# Designing a minibinder against a Helotiales Nek9 protein

The target was the serine/threonine kinase Nek9 protein from Helotiales, or possibly one domain of it.

Target sequence: MMGMELWACGFNAWNQLQFTESASRADDDEPEDITTFTRVLSARGSIRIVETSFSACLVGISDGASDSPEQVKIAGFPDAFLKARLESINKNGGIPALDFTIFLRPHFSDQYLPCPEPHNNITSAGNDKIVAFTSHQLIQYPSLPAYLSNSPELTHHIPNATSLVSNHTTFTALTSSNQLLTWGDARFPSRLGRPSTPSSPSSTPSPIPASSLPETQIVKLSSNGPLTGLLTSTRDLYIWGSNPHPFIPELNPSSPSYIDPDEENPFAPVPIDIEGKDVADVAIGENHVLVLTTDGMVYGIGEGGNGQLGLRDERGRYEEWRALDVGFRKEGECGKRCVGVGAGYKCSFVLVEDV

Starting minibinder: MSERRFVLIRNIPDRLSKKGLRKIVEALGNHGLDVSSIRMEFYDDDYVLIVGISNDELSDEVYDELFEIIADDPNLDEDDVDDVEIELYIDRY

In silico complex, binder last:
């Protein structure tokens, strides 16, 4: 049985990075941001990050037994969306990603909650809209109460949706045919990764042109703040979006690594270079990005003012990729490696596996 | 037309305690406003706390409670508190 650890750093005003029992401590003490990656959770089996918000983190933990359900732990102060997710998980006896099929109700109309499938997701954007998907539909709700009362505002046919992510302004859906659909707030067209036209308006799910995408299979999406990223089966990372103060070199006109916009799609995803290395995982936070490369190194870029880059007293803003020290490589602790990264709004996570 | 509703708390110095920040957000939730998002924009040495809510209005009791939390924060002085502005903003797009 291979054990797993969760290491974290960043904003911690609600103790959202502390998963161990700590009775009544929050009322008496001022929680401090965690400025170096610190082990916050261990499990005999696996750990996964289920959902994050500004003030809370929800994780799933297994003990490695095939018959044992994944347990859910929450740290911090959940917002209304996370509370609804937790109540849904509790009603169904587990974390949705492990058994989405038991959330499917055979008598629901297509106007109700979407049928959960493996990797089916419900996500909310900073514009308060909620989108859920089934194998053939994206269903959008104008608010959490509308979602809970099954009062959708938009239903869009999409064959074989496999992944859905969102950020402050934009939703992105991946299909099994390697198509990306984007839609959202028309005021931020660069975050769509595509031009808007009368036949492909910003507010309607519409494809990023295939000529703007890698030809290889997309295996992961990550999205937060103003950015969205995709990771391919060939371990290439692409990012698109906009910041008022850009920090991704390939998206930053002031950087020597800047990639001039394509004439036909000035918003196209751009390839990201991290010392010529292959990318194993990516996590996008509100104003920072973490990358795990295949050699086991973790890189970070962007805002570090709350310690979300784990650079100790170096709490600045970084516009070049920085190799990060996760801290488990103390002398005498051989046999551990990074296997994943995660990010909340202003916090960062590394998944560490016993080898 | 889409609408988003926010409580904006402007001109808060970066010295605001983390306990003060928690109290602000929890007060909005305790008044049944269904906090949907929390964001901070750092701008010219101060920040704007932006809290998504479900309601179209904010009662005088909520305003008073929020100002009380800010005024009682151990890290803020009287000049800091005098500069704070709290408003309900409806973003239509």
């Amino acid at each position: 049985m291979m054990g797993m650890e969760l290491w974290a750093c960043g904003f911690n005003a609600w103790n959202q990075l502390q998963f161990t029992e700590s009775a009544s401590r929050a009322d008496d003490d001022e929680p401090e941001d965690i400025t170096t990656f610190t082990r916050v959770l261990s499990a005999r089996g696996s750990i996964r990050i289920v959902e994050t918000s500004f003030s809370a983190c929800l994780v799933g933990i297994s003990d490695g037994a095939s018959d044992s359900p994944e347990q859910v732990k929450i740290a911090g102060f959940p917002d209304a969306f996370l509370k609804a997710r937790l109540e849904s998980i509790n009603k169904n006896g587990g974390i949705p990603a492990l058994d989405f099929t038991i959330f499917l109700r055979p008598h629901f109309s297509d106007q109700y909650l979407p049928c959960p499938e493996p990797h089916n997701n419900i996500t909310s954007a900073g514009n308060d809209k909620i989108v859920a998907f089934t194998s053939h539909q994206l269903i959008q709700y104008p608010s959490l109460p509308a979602y809970l009362s099954n009062s959708p505002e938009l239903t869009h046919h999409i064959p074989n949706a496999t992944s859905l992510v969102s950020n402050h302004t934009t939703f992105t859906a991946l299909t099994s045919s390697n198509q990306l659909l984007t839609w959202g707030d028309a005021r931020f067209p660069s975050r769509l990764g595509r031009p808007s036209t009368p036949s492909s308006p910003s507010s309607t799910p519409s494809p990023i042109p295939a000529s703007s995408l890698p030809e290889t299979q997309i295996v992961k999406l990550s999205s937060n703040g103003p950015l969205t990223g995709l990771l391919t089966s060939t371990r290439d990372l692409y990012i698109w979006g906009s910041n008022p103060h850009p920090f991704i070199p390939e998206l930053n006109p002031s950087s020597p690594s800047y990639i001039d916009p394509d004439e036909e799609n000035p918003f196209a995803p751009v390839p990201i270079d991290i010392e010529g290395k292959d990318v194993a995982d990516v996590a996008i936070g509100e104003n920072h990005v973490l990358v795990l490369t295949t050699d086991g190194m973790v890189y970070g870029i962007g805002e570090g003012g709350n310690g979300q880059l784990g650079l100790r007293d170096e709490r600045g803003r970084y516009e070049e990729w920085r190799a990060l020290d996760v801290g488990f490589r103390k002398e005498g602790e051989c046999g551990k490696r990074c296997v994943g990264v995660g990010a909340g709004y202003k916090c960062s996570f590394v998944l560490v596996e016993d080898v | 037309m889409s609408e988003r509703r926010f409580v904006l708390i402007r001109n808060i110095p970066d010295r605001l305690s983390k306990k003060g920040l928690r109290k602000i957000v929890e007060a909005l939730g305790n008044h049944g406003l269904d906090v949907s998002s929390i964001r901070m924009e750092f701008y010219d040495d101060d920040y704007v706390l932006i809290v998504g809510i479900s309601n179209d209005e904010l009662s005088d009791e909520v305003y008073d409670e929020l100002f009380e939390i800010i005024a009682d924060d151990p890290n803020l002085d009287e000049d800091d508190v005098d500069d704070v502005e709290i408003e309900l903003y409806i973003d239509r797009y």

All structures and outcomes here were computed rather than measured, with each effect judged by comparing predicted interfaces.

## Helix 1 and the target's N-terminal loops

The first trial made L21F in binder helix 1, where the leucine rested against target F11 and W14. The variant's predicted affinity sank below that of the baseline, meaning the best design so far, and L21 stayed. The phenylalanine version could not be placed on the target with confidence, so there were no new contacts to interpret. A rigid ring may have been too bulky beside those aromatic side chains.

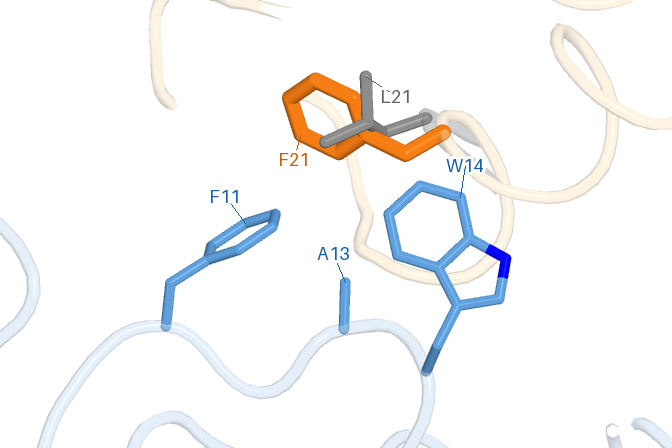
L21F near target F11, A13 and W14, with the old side chain in gray, the new one in orange and target residues in blue. The close-ups each come from a single predicted structure, whose polar contacts are dashed; only those that persist from model to model count as bonds in the text.

Next came K18N, a turn earlier on the helix. The lysine touched target F11 and A13, formed a salt bridge with D33 and hydrogen-bonded to E30 through its own backbone. Predicted binding was enhanced, and K18N joined the baseline. The asparagine lay against target A13 and hydrogen-bonded to D33. A short amide may satisfy that carboxylate while giving up less freedom of movement than a long, flexible lysine.

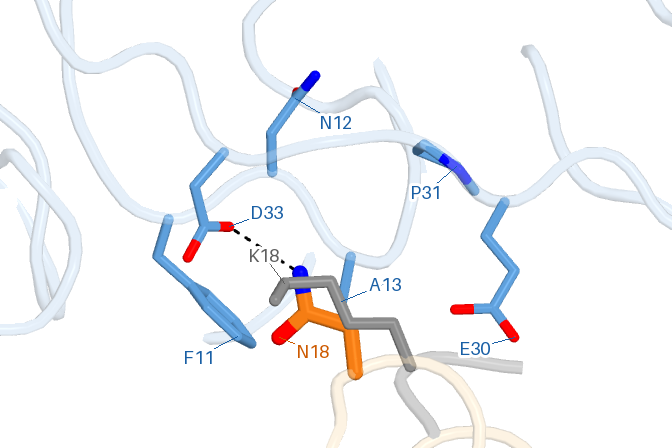
K18N with target F11, A13, E30 and D33.

The third trial combined K19R and L21K in the helix with V35I in a binder loop. The old residues touched target E30, the F11/W14 pair and F54, respectively. In predicted binding, this variant was probably indistinguishable from the baseline, and it was not kept.

The binder shifted: R19 formed a salt bridge with target E30, K21 held on to F11 but not W14, and I35 moved to F77. The backbones of binder S36 and target A80 also became hydrogen-bonded. Gains and losses may have cancelled, but the individual effects could not be separated.

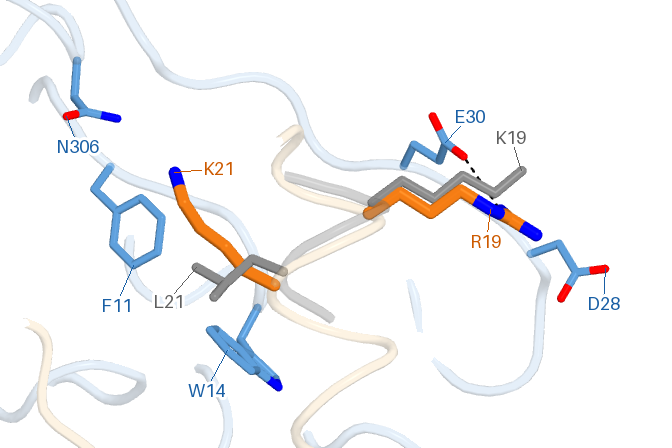
L21K and K19R with target F11, W14 and E30.

## Strand 2 and the binder's C-terminus

R39E reversed a charge on binder strand 2, where the arginine leaned on target H168. Modelled binding improved greatly over the baseline, and the substitution was carried forward. The glutamate hydrogen-bonded to target N287, although it also sat near the like-charged E286. Elsewhere, binder I38 gained contact with target Y345, and binder R4 moved its hydrogen bond from the backbone of N127 to that of G126. Binder L21 and F42 lost touch with target W14 and H245, respectively.

A negative charge may suit this region, which also holds target K346, although no salt bridge to that lysine appeared.

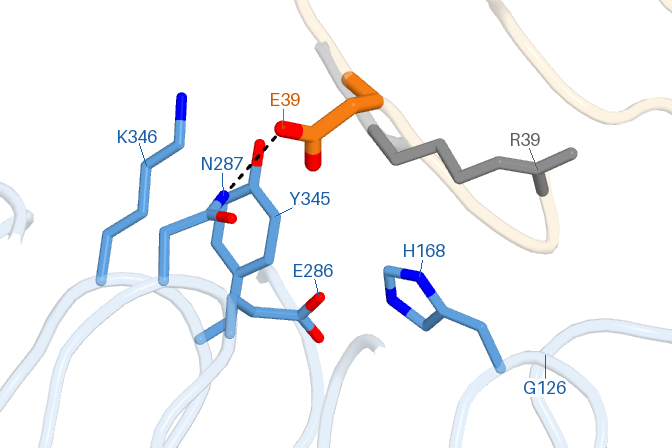
R39E with target H168, E286, N287, Y345 and K346.

E39Q then replaced that glutamate, bonded to target N287 and close to E286, with its neutral amide counterpart. The variant was predicted to perform far worse than the baseline, so E39 stayed. The glutamine only grazed target F54 and D79, and the binder shifted. Its S2 and R4 lost their hydrogen bonds to target K129 and G126, and V35 left F54, while R22 and I38 found new packing. Since glutamine is about the same size and can also hydrogen-bond, the charge itself probably mattered.

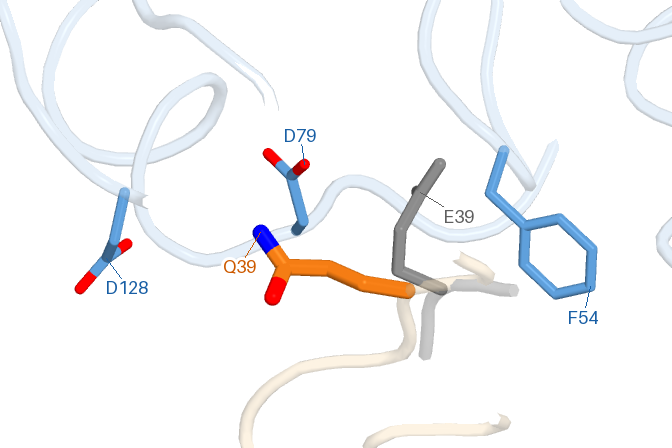
E39Q with target F54, D79 and D128, the old binder overlaid on the new pose.

Y93I changed the binder's last residue, on strand 4, whose ring lay against target D185 and R187. The predicted grip was no tighter or looser than before, and the tyrosine was retained. Isoleucine made only glancing contact with target N127, D185 and R187, which suggests that the ring's packing contributed little.

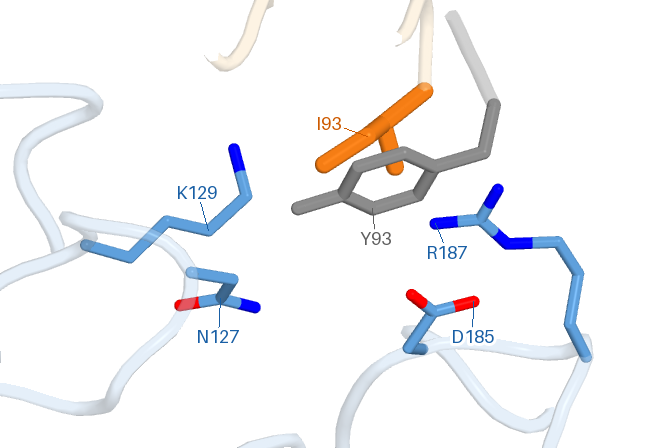
Y93I with target N127, K129, D185 and R187.

## The sheet facing target F54 and G126 to D128

The next trial made F6I, I38L and I50K on binder strands 1, 2 and 3. Neither F6 nor I50 had a consistent target partner, while I38 touched target F54 and Y345 and hydrogen-bonded to Y345 through its backbone. Predicted affinity rose above the baseline, and all three substitutions were adopted.

L38 kept the backbone bond and now packed against target W14 and F54, while I6 and K50 still made no lasting contact. Binder E39 also moved clear of target E286. Leucine branches farther from the backbone than isoleucine and may fit this aromatic patch better, but no variant isolated it from the other two substitutions.

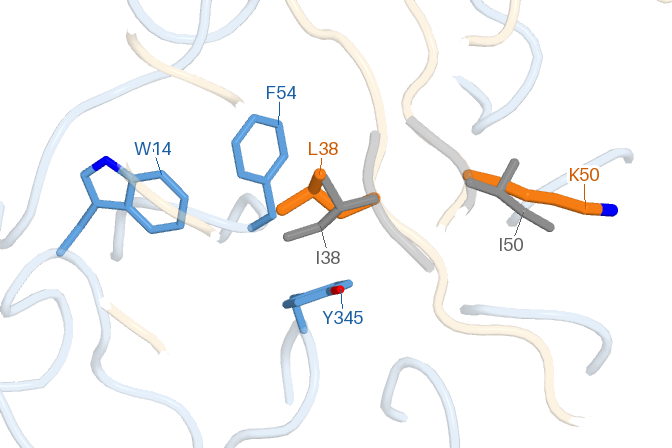
I38L and I50K with target W14, F54 and Y345.

R4M, E39A and R92M were then tried together. Binder R4, on strand 1, hydrogen-bonded to the backbone of target G126, lay along N127 and formed a salt bridge with D128. E39 by now rested on target H168, and R92 merely brushed R187. Computed binding was diminished, and the set was dropped.

The binder docked differently, with M4 on target P145, A39 just reaching F54 and M92 lacking a regular partner. Losing the charges at positions 4 and 39 was a plausible cause, though this trial could not apportion the effect.

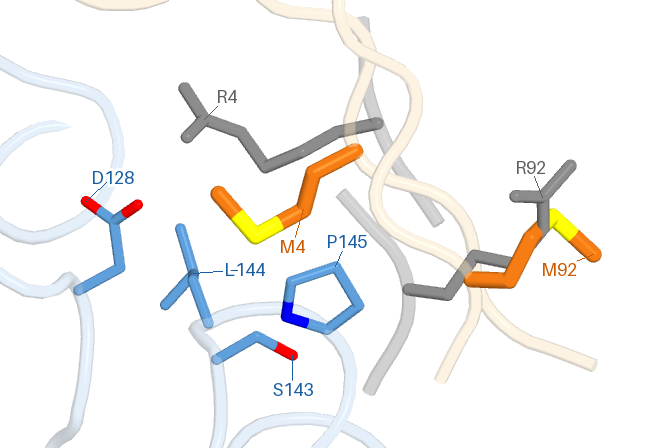
R4M and R92M with target D128, S143, L144 and P145, the old binder overlaid on the new pose.

R4S changed only the arginine that spanned target G126, N127 and D128. The modelled complex was probably looser than the baseline, so R4 remained. Serine hydrogen-bonded to the backbone of target N127, but the salt bridge was gone, and binder Y93 lost its packing against N127. A small polar group apparently could not replace arginine's reach and positive charge.

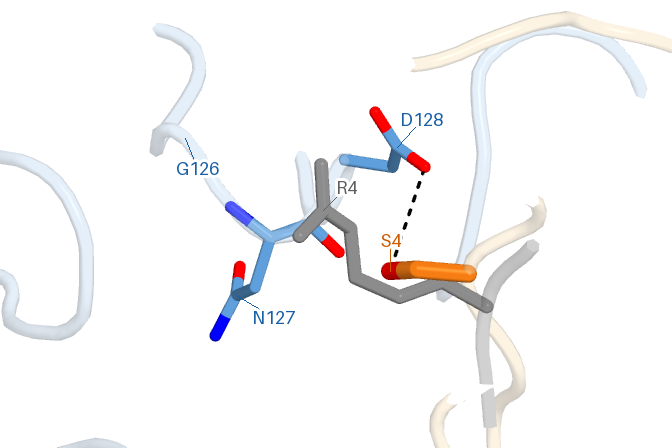
R4S with target G126, N127 and D128.

L38N put an amide in place of the strand 2 leucine that nestled against target W14 and F54. Predicted binding deteriorated sharply versus the baseline, and the leucine was kept. The asparagine preserved the backbone bond to target Y345 and added another hydrogen bond to it, but the packing against W14 and F54 disappeared. Binder E39 also returned to the vicinity of target E286. Because leucine and asparagine are similar in size, the likely lesson is that this patch needs a nonpolar surface more than extra hydrogen bonding.

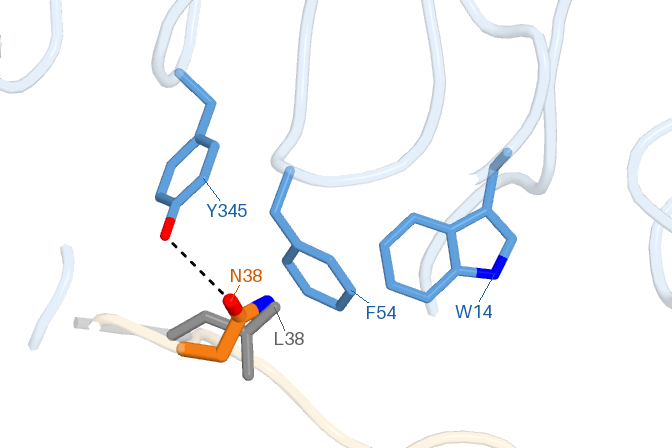
L38N with target W14, F54 and Y345.

R4P revisited the arginine engaged with target G126, N127 and D128. Against the target, this variant was predicted to perform far worse than the baseline, and it was discarded. Proline found no stable partner, and the binder took up a different pose. Besides removing the arginine's interactions, proline lacks a backbone NH and tends to disrupt strands, which may explain why it cost more than serine.

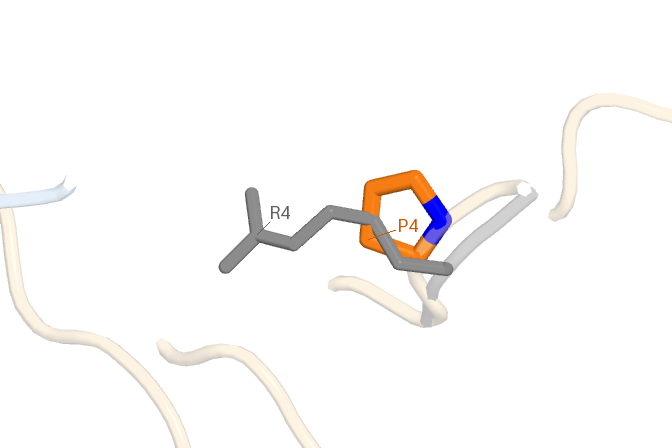
R4P, with the old binder overlaid on the new pose.

## Around target E30, F11 and D128

K19E reversed the charge of the helix 1 lysine that lay against target E30. The expected grip was neither tighter nor looser, and the baseline stood. The glutamate still touched E30 despite their like charges, while binder R22 lost its hydrogen bond to the backbone of target A13. Surrounding water may have screened the repulsion.

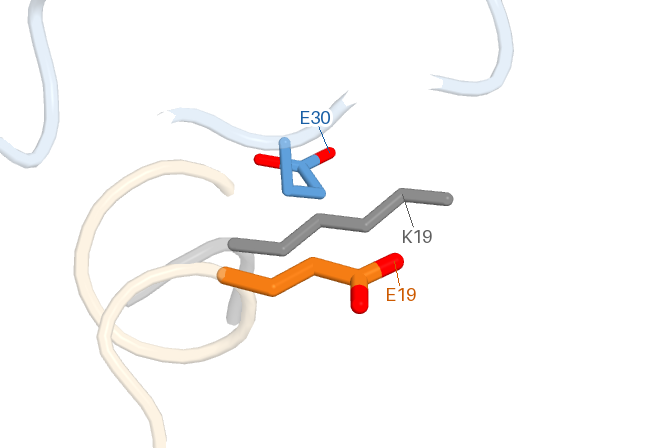
K19E with target E30.

R22V shortened a helix 1 side chain that hydrogen-bonded to the backbone of target A13, rested on W14 and formed a salt bridge with E30. Predicted affinity stayed about level with the baseline, and R22 was left in place. Valine packed against target A13 and W14 without any polar bonds. Either that packing compensated, or the arginine's bonds were worth less than they looked.

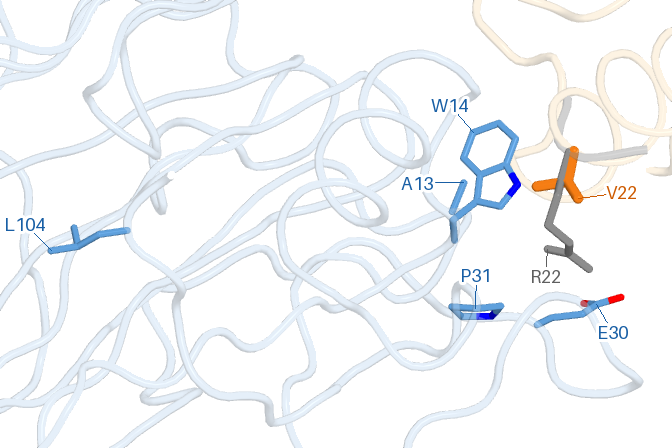
R22V with target A13, W14, E30 and P31.

K19Y swapped the lysine beside target E30 for an aromatic residue. Modelled binding was essentially unaffected, and the substitution was not taken up. Tyrosine leaned on E30 much as lysine had. Together with the glutamate and arginine variants, this suggested that position 19 tolerates very different side chains.

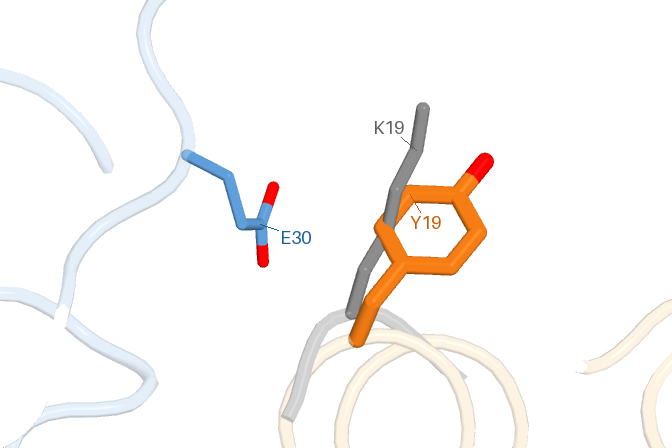
K19Y with target E30.

Another trial combined R4I, L21Y and S36L. In the baseline, R4 engaged target G126 through D128, L21 touched F11, and S36 on strand 2 hydrogen-bonded to D128. The predicted complex was probably looser, so the baseline was unchanged.

I4 packed against target N127 and D128, Y21 against F11, and L36 against D128. That left the D128 carboxylate with greasy neighbors in place of its polar partners, a likely penalty. The ring at position 21 may also have hurt, as with L21F, but the causes were not separated.

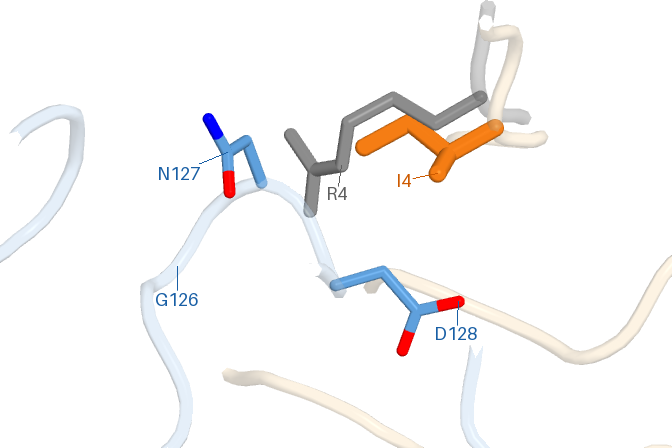
R4I with target G126, N127 and D128.

## The interface as a whole

The best design came from the seventh trial and carried F6I, K18N, I38L, R39E and I50K. It was predicted to bind far better than the starting design, with a confidently modelled interface.

Final sequence: MSERRIVLIRNIPDRLSNKGLRKIVEALGNHGLDVSSLEMEFYDDDYVLKVGISNDELSDEVYDELFEIIADDPNLDEDDVDDVEIELYIDRY

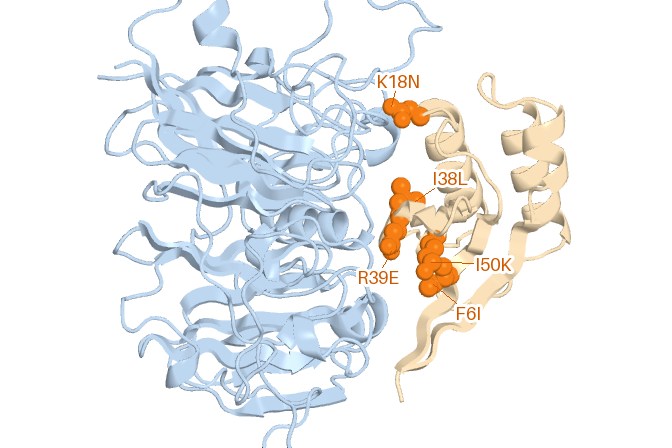
The final complex, with the target in pale blue, the binder in pale orange and side chains that differ from the start as orange spheres.

The predictions favor a binder anchored at positions 4, 38 and 39. They call for a long, positive arginine at 4 to engage target G126 through D128, and a hydrophobic residue such as leucine at 38 against W14 and F54. At 39 they favor negatively charged glutamate, although its final contact with target H168 does not fully explain why. On the helix, they prefer asparagine to lysine at 18, facing target D33.

Binder positions 19, 22 and 93 tolerated the substitutions tried. The changes the predictions argue against are a short or nonpolar residue at 4 (especially proline), a polar one at 38, a neutral or positive one at 39, and probably an aromatic ring at 21.